Ranking minibinder variants against YbeY

The target is endoribonuclease YbeY from Gammaproteobacteria.

Target sequence: MNAPLVDRQVAIEAVDLPSQAELEAWVAAVLARHDVDPASELTVRLVDEAESRTLNRDYRGRDRPTNVLSFPFESPPGVELALLGDLVICHPVVVREAREQDKSPAAHYAHMVVHGTLHLLGYDHLEDDEAEAMEALEREILAGLGINDPYRADTRDATGPDTEDKRADA

Starting binder: MIRATSLDDLEARAEEIGRSFPPLGEYRKLRFRIVDPDDPSNVTEGIMAVAPPPGQELLPRALQQ

Predicted complex (target, then binder):
């Protein structure tokens, strides 16, 4: 077992959804940068705005859809389990943001999965130094996947995108 | 991966793990490995579905009354 187990749950009828192979490759790229089991397990649930809004309201207190929510799994005491948790990704938000940022949906999805998986591994961006470290690591992982730096100023218009969604509000 | 020593042990561990899931009402697919402690060459592996605990619910159907 040397590949992640990604439980791909499709809760929306749409085009441009990431494939099983894409999700596996993106998660594997994150895990390869860490001293963790490369066969770690997680769920990626692809949802509409209604489900995203409900979850974001119920768990983050924000009554709107968001691009990705991360639910880290907490192992019971005495249980050793290479289970990272769940990512819930709102397809319409990802597609809209990709369009606004002049990216392919695949490139933006890759960023969302990398970002969310780092959260499941314990990274956070509550303070400036944490945010800088997390963003630097995201850039390195995405570069290895052939994906342009999502944080370059020239990939955003002069008014900038809403950074709250990029941080996954996780 | 859920590591267990018997089918009964696996079921007990899966139930405990499921209680830690958030109220996303979907089963999760998890790898398991059973190794008989009296015969370590006797290994069973697979993927199983693990449910959240009873009483966690997705609401929407009840709101249609």
């Amino acid at each position: 077992m040397n590949a992640p187990l990604v439980d791909r749950q499709v809760a929306i009828e749409a085009v441009d959804l990431p494939s099983q192979a894409e999700l596996e490759a993106w998660v594997a790229a994150v895990l390869a940068r860490h001293d963790v089991d490369p066969a770690s397990e997680l769920t990626v649930r692809l949802v509409d705005e209604a489900e995203s809004r409900t979850l974001n309201r119920d768990y983050r207190g924000r009554d709107r859809p968001t691009n990705v929510l991360s639910f880290p799994f907490e192992s019971p005491p005495g249980v050793e389990l290479a289970l990272l948790g769940d990512l819930v990704i709102c397809h319409p938000v990802v597609v809209r943001e990709a369009r606004e940022q002049d990216k392919s949906p695949a490139a933006h999805y890759a960023h969302m999965v990398v970002h969310g998986t780092l959260h499941l591994l314990g990274y956070d961006h509550l303070e400036d130094d944490e945010a800088e470290a997390m963003e630097a690591l995201e850039r390195e992982i995405l570069a290895g996947l052939g994906i342009n730096d999502p944080y370059r100023a020239d990939t955003r218009d002069a008014t900038g995108p809403d950074t709250e969604d990029k941080r996954a509000d996780a | 991966m859920i590591r267990a020593t018997s089918l009964d042990d696996l079921e007990a561990r899966a139930e405990e793990i499921g209680r830690s899931f958030p109220p996303l009402g979907e089963y999760r697919k998890l790898r398991f490995r059973i190794v008989d402690p009296d015969d370590p060459s006797n290994v069973t592996e697979g993927i199983m579905a693990v449910a959240p605990p009873p009483g966690q619910e997705l609401l929407p159907r009840a709101l249609q009354q």

Every structure here, and the effect of every change, comes from computed predictions rather than measurements.

The first candidate, I17→T, is predicted to impair binding severely. In the starting binder, I17 sits in the first helix against the target's F73, V79 and L81. With threonine, the binder cannot be placed reliably, perhaps because a smaller, polar side chain covers that greasy patch poorly. The start remains the working design.

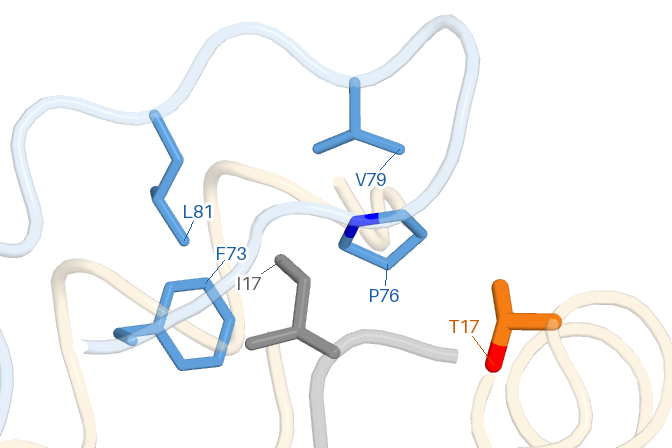
I17→T laid onto the earlier pose near target F73, V79 and L81, with the old side chain gray, the new one orange and target residues blue. Here and below, any dashes link polar atoms that lie close in one sampled model; some don't hold up in repeat predictions, and the text doesn't count them.

M1→F + R31→I ranks far lower and is dropped. Both original residues touch the target's M1 and hydrogen-bond to its E41 through their backbones. R31, on the second strand, also lies against target L5 and bonds to the backbone of A3 and A39, which an isoleucine side chain cannot do. No dependable pose emerges, and either change could be responsible.

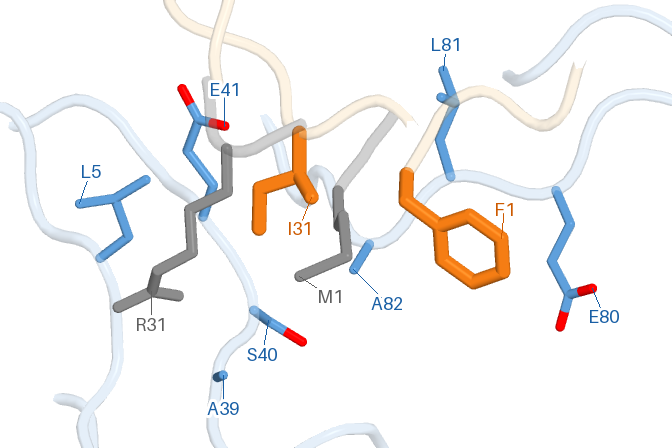
M1→F + R31→I, with target L5, A39, E41 and L81.

L24→R + R31→W is predicted to be harmful and is not kept. The binder's loop residue L24 normally nestles among target L55, F71, D86 and V88. Arginine brings charge to that largely nonpolar site, while tryptophan at 31 has fewer hydrogen-bond donors than arginine. Both are plausible costs, but the new placement is too uncertain to inspect.

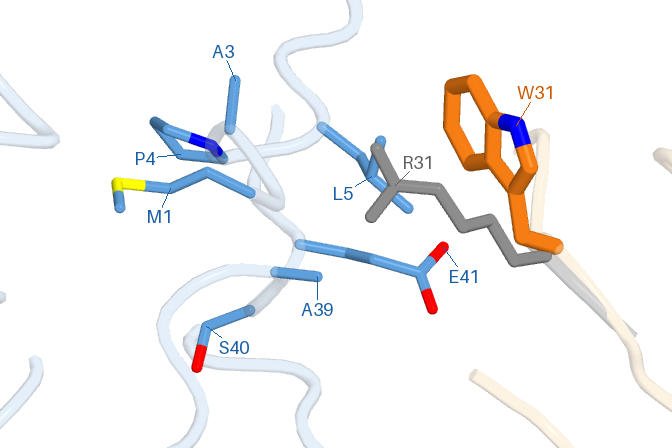
R31→W, with target A3, L5, A39 and E41.

With F21→L + G25→P, the modelled interface improves greatly, and this becomes the working design. In the binder's loop, L21 keeps phenylalanine's contact with target F73 but gives up L83, while binder L30 gains contact with target E41. Position 25 has no steady partner before or after. Proline may stiffen the loop or leucine may fit better, but the contacts do not settle it.

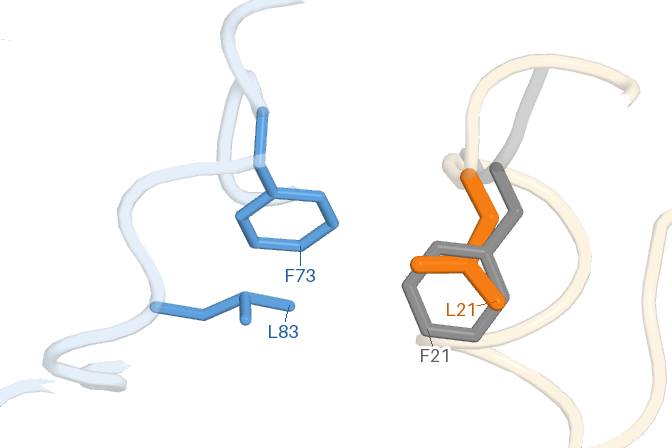
F21→L, with target F73 and L83.

S20→Y is predicted to be harmless, ranking about level. Tyrosine at this helix position meets the same target residues as serine, F73 and P76. The binder shifts and its L30 leaves target E41, so the larger ring seems to bring no net benefit here. Serine stays.

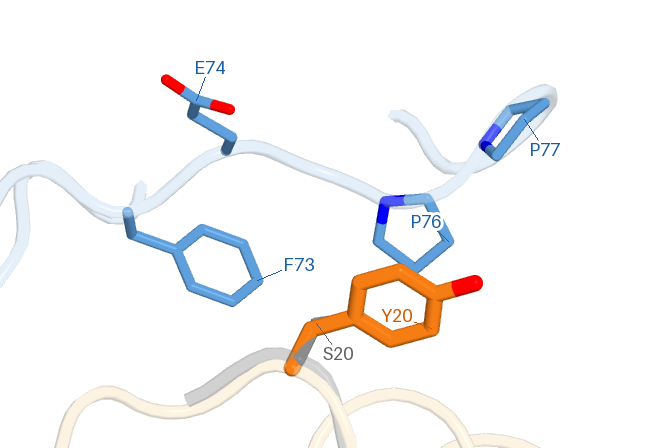
S20→Y, with target F73, E74, P76 and P77.

P23→K + L59→F makes the modelled interface deteriorate sharply, so neither is kept. Binder P23 rests against target Y59, which lysine only grazes. Binder L59, also in a loop, brushes target R45 and E51, whereas phenylalanine finds no lasting partner. The shifted pose adds contacts, including binder P25 with target R45 and D86. Losing the fit of proline against an aromatic ring may outweigh them, though that change is not isolated.

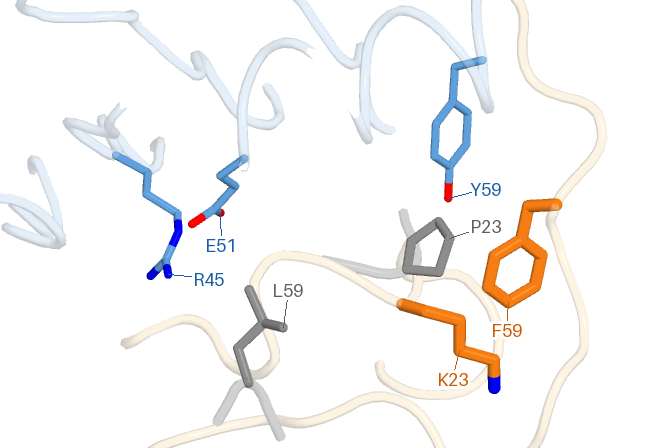
P23→K + L59→F, with target R45, E51 and Y59.

L59→H leaves the ranking about unchanged and is not adopted. The pose moves, and a faint touch on target R45 and E51 gives way to an equally faint one on Y59. This suggests that binder position 59 is peripheral.

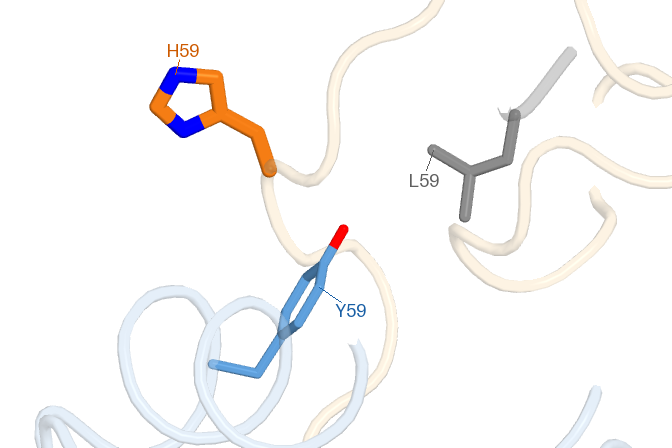
L59→H near target Y59, with the old binder laid onto the new pose.

R31→A is predicted to be very harmful. Alanine keeps the backbone hydrogen bond to target E41, but loses the bonds to A3 and A39 and the packing against L5 and E41, and the binder shifts. Because this change comes alone, it points to the arginine side chain itself, probably its reach and its donors for backbone carbonyls. R31 stays.

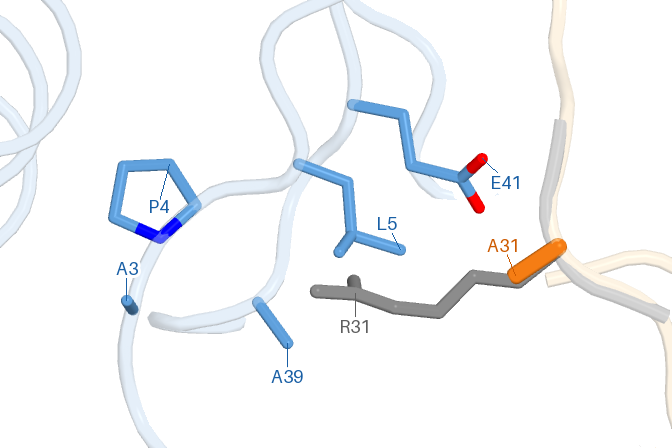
R31→A, with target A3, L5, A39 and E41.

M1→I + P23→L ranks far below the working design and is discarded. Binder M1 had a backbone bond to target E41, and P23 lay against target Y59. The candidate has no trustworthy pose. Isoleucine could in principle make the same backbone bond, which casts some suspicion on losing the rigid proline, but the effects cannot be separated.

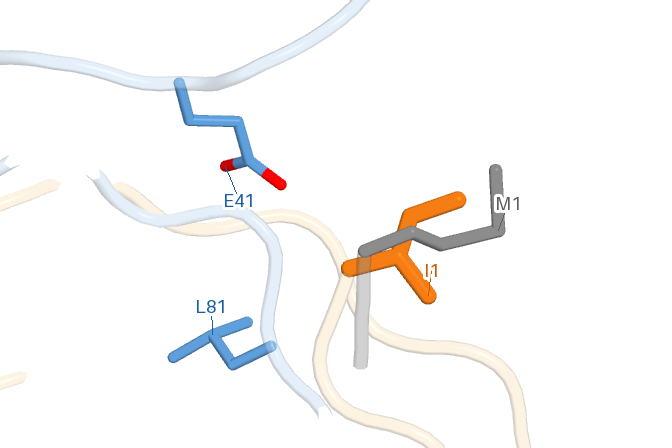
M1→I, with target E41 and L81.

P22→A + L63→V is predicted to improve binding, and both loop changes are carried forward. Binder P22 touched target F71 and D86, and alanine keeps only F71. The pose adjusts, bringing binder P25 against target R45. Neither leucine nor valine at 63 has a steady contact at this stage. The loop may settle better with alanine, although the gain belongs to the pair.

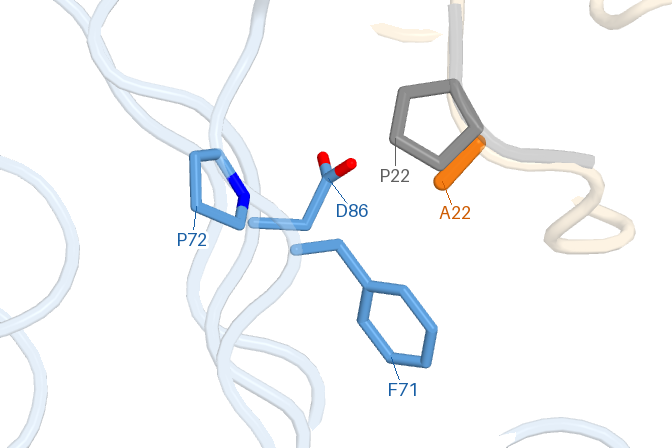
P22→A, with target F71, P72 and D86.

A22→L ranks lower, so alanine stays. Leucine holds on to target F71 and also reaches Y59, but its neighbors pay: binder P23 loses target Y59, and binder L24 loses target D86 and V88. Despite new contacts elsewhere, the extra bulk appears to unseat the loop.

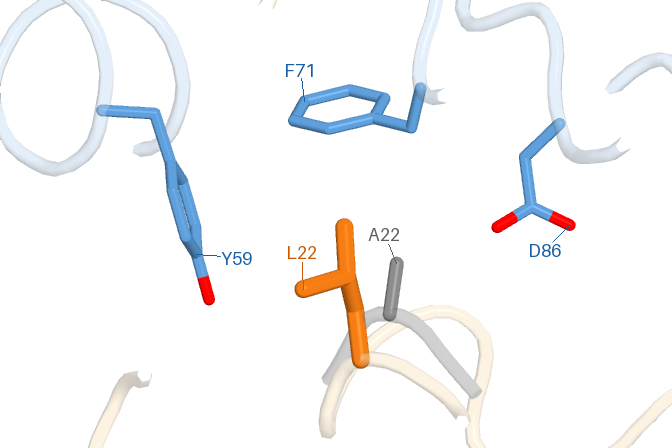
A22→L, with target Y59, F71 and D86.

L30→A + R31→K is predicted to impair binding heavily and is set aside. Alanine shortens a strand residue that lay against target E41 and L83. Lysine keeps the charge at 31 but lacks arginine's branched head, which probably bridges target A3 and A39. With no reliable placement, the harm cannot be assigned to either one.

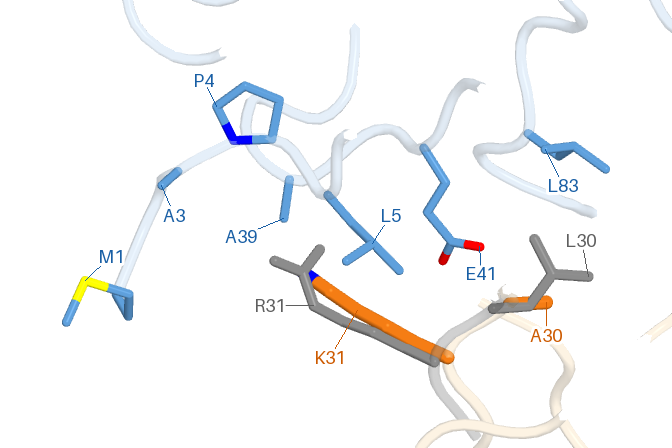
L30→A + R31→K, with target A3, A39, E41 and L83.

S20→Y, now made alongside A22 and V63, is predicted to be helpful and joins the working design. Tyrosine again meets target F73 and P76, as serine did, and its ring offers them more nonpolar surface. The new contacts lie elsewhere: binder E26 forms a salt bridge with target R45, and binder R61 and V63 meet target Y59. Since this change was neutral earlier, its value seems to depend on the surrounding sequence.

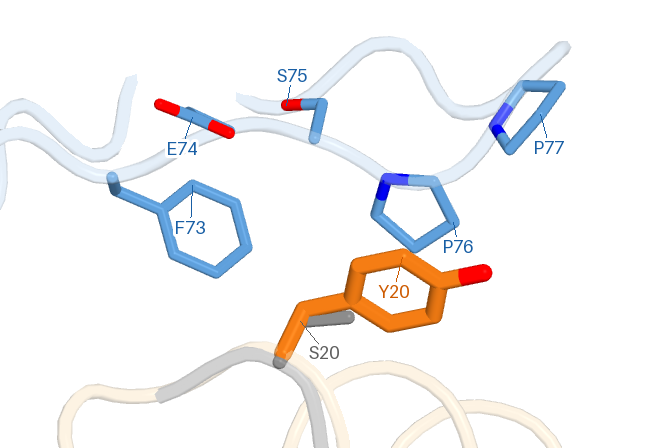
S20→Y, with target F73, S75 and P76.

With R28→S, the modelled interface deteriorates badly, and arginine is retained. On the binder's second strand, R28 forms a salt bridge with target D86. Serine, short and uncharged, only skims target D7, T43 and D86, and binder L24 also loses target F71. The charge pair probably helps hold the adjoining loop in place.

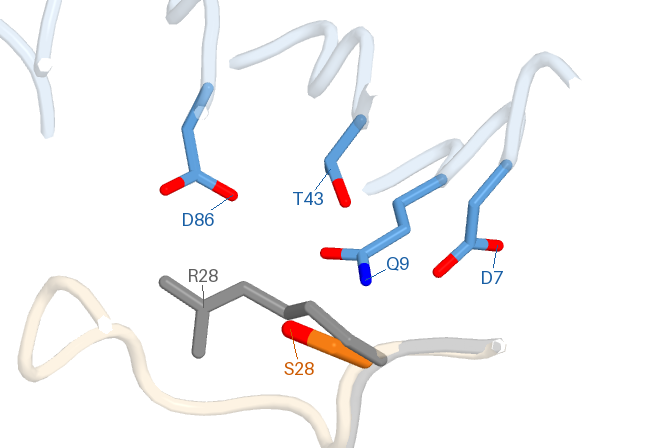
R28→S, with target D7, T43 and D86.

E16→N + E26→R ranks much lower and is rejected. The binder's helix residue E16 leaned on target P76, while asparagine hardly reaches P76 or V79. Its loop residue E26 touched target Q9 and paired with R45, whereas arginine holds no steady contact. Binder L24 also slips off target V88. Repulsion between the arginines is a likely cause, though the change at 16 may contribute.

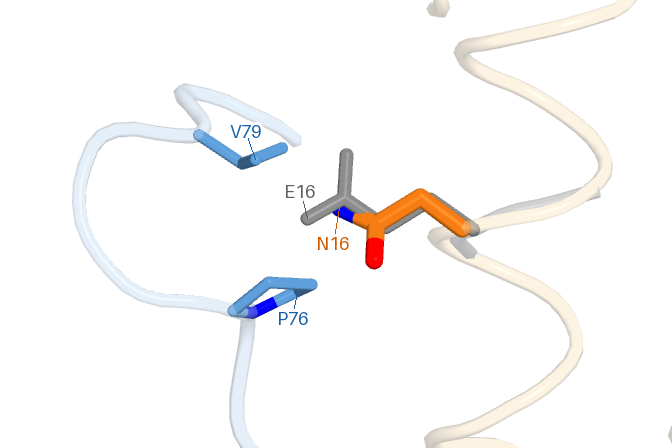
E16→N, with target P76 and V79.

V63→L ranks about the same, and valine stays. Binder V63 now lies against target Y59, R60, L69 and F71, while leucine has no stable partner. The binder's Q64 and Q65 also lose hydrogen bonds to target S70 and T66, respectively. These losses do not explain a level result, and they suggest that the tail contributes less than it appears to.

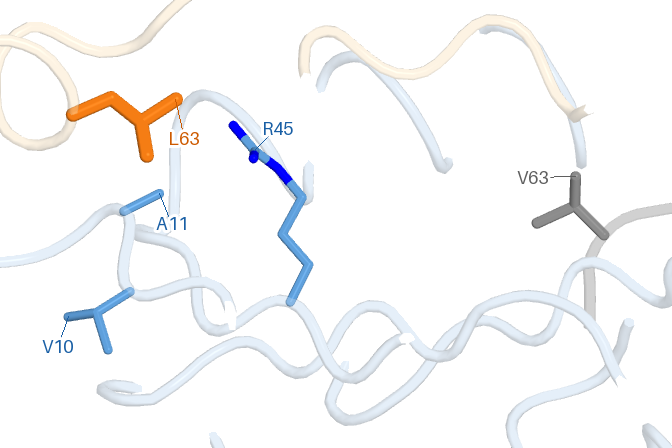
V63→L near target V10, A11 and R45, with the old binder laid onto the new pose.

R31→P is predicted to be strongly harmful and is not kept. Proline still touches target L5 and E41, but the hydrogen bonds to A3, A39 and E41 all disappear. That fits a residue with neither side-chain donors nor a backbone NH.

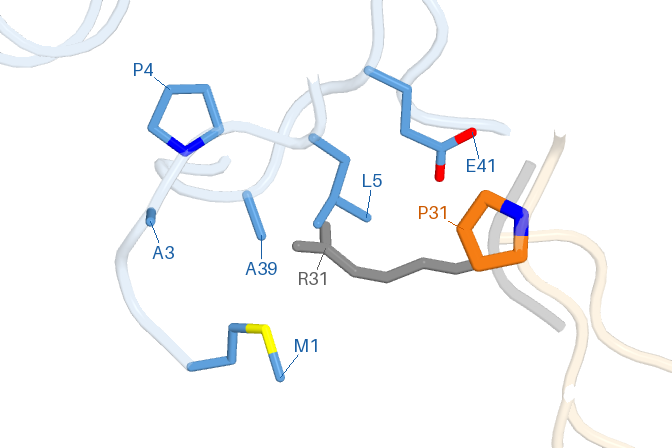
R31→P, with target A3, L5, A39 and E41.

The best design overall carries S20→Y + F21→L + P22→A + G25→P + L63→V. It ranks far higher than the start, and its interface is predicted with confidence.

Final binder: MIRATSLDDLEARAEEIGRYLAPLPEYRKLRFRIVDPDDPSNVTEGIMAVAPPPGQELLPRAVQQ

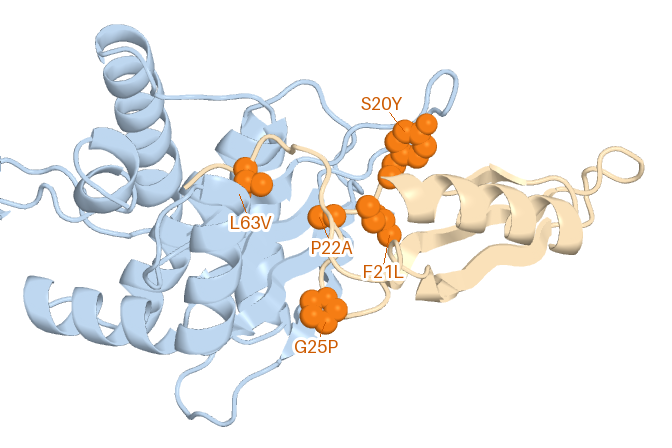
The final complex, with the target pale blue, the binder pale orange and side chains that differ from the start as orange spheres.

Against this target, the predictions favor arginine at binder positions 28 and 31, the first to pair with target D86 and the second to reach the backbone of target A3 and A39. They also favor nonpolar cover for the target loop around F73, P76 and L81, supplied by binder I17 and, in the final background, Y20. Single changes support all of these.

Between helix and strand, the favored binder loop has L21 on target F73, a small A22 on target F71, P23 on target Y59, a hydrophobic L24 by target L55 and V88, and P25 and an acidic E26 beside target R45. Most of that evidence comes from paired changes and is less certain. Binder positions 59 and 63 look more tolerant. The predictions argue against a small polar residue at 17, leucine's bulk at 22, replacing either key arginine and, more tentatively, losing P23 or placing a positive charge at 24 or 26.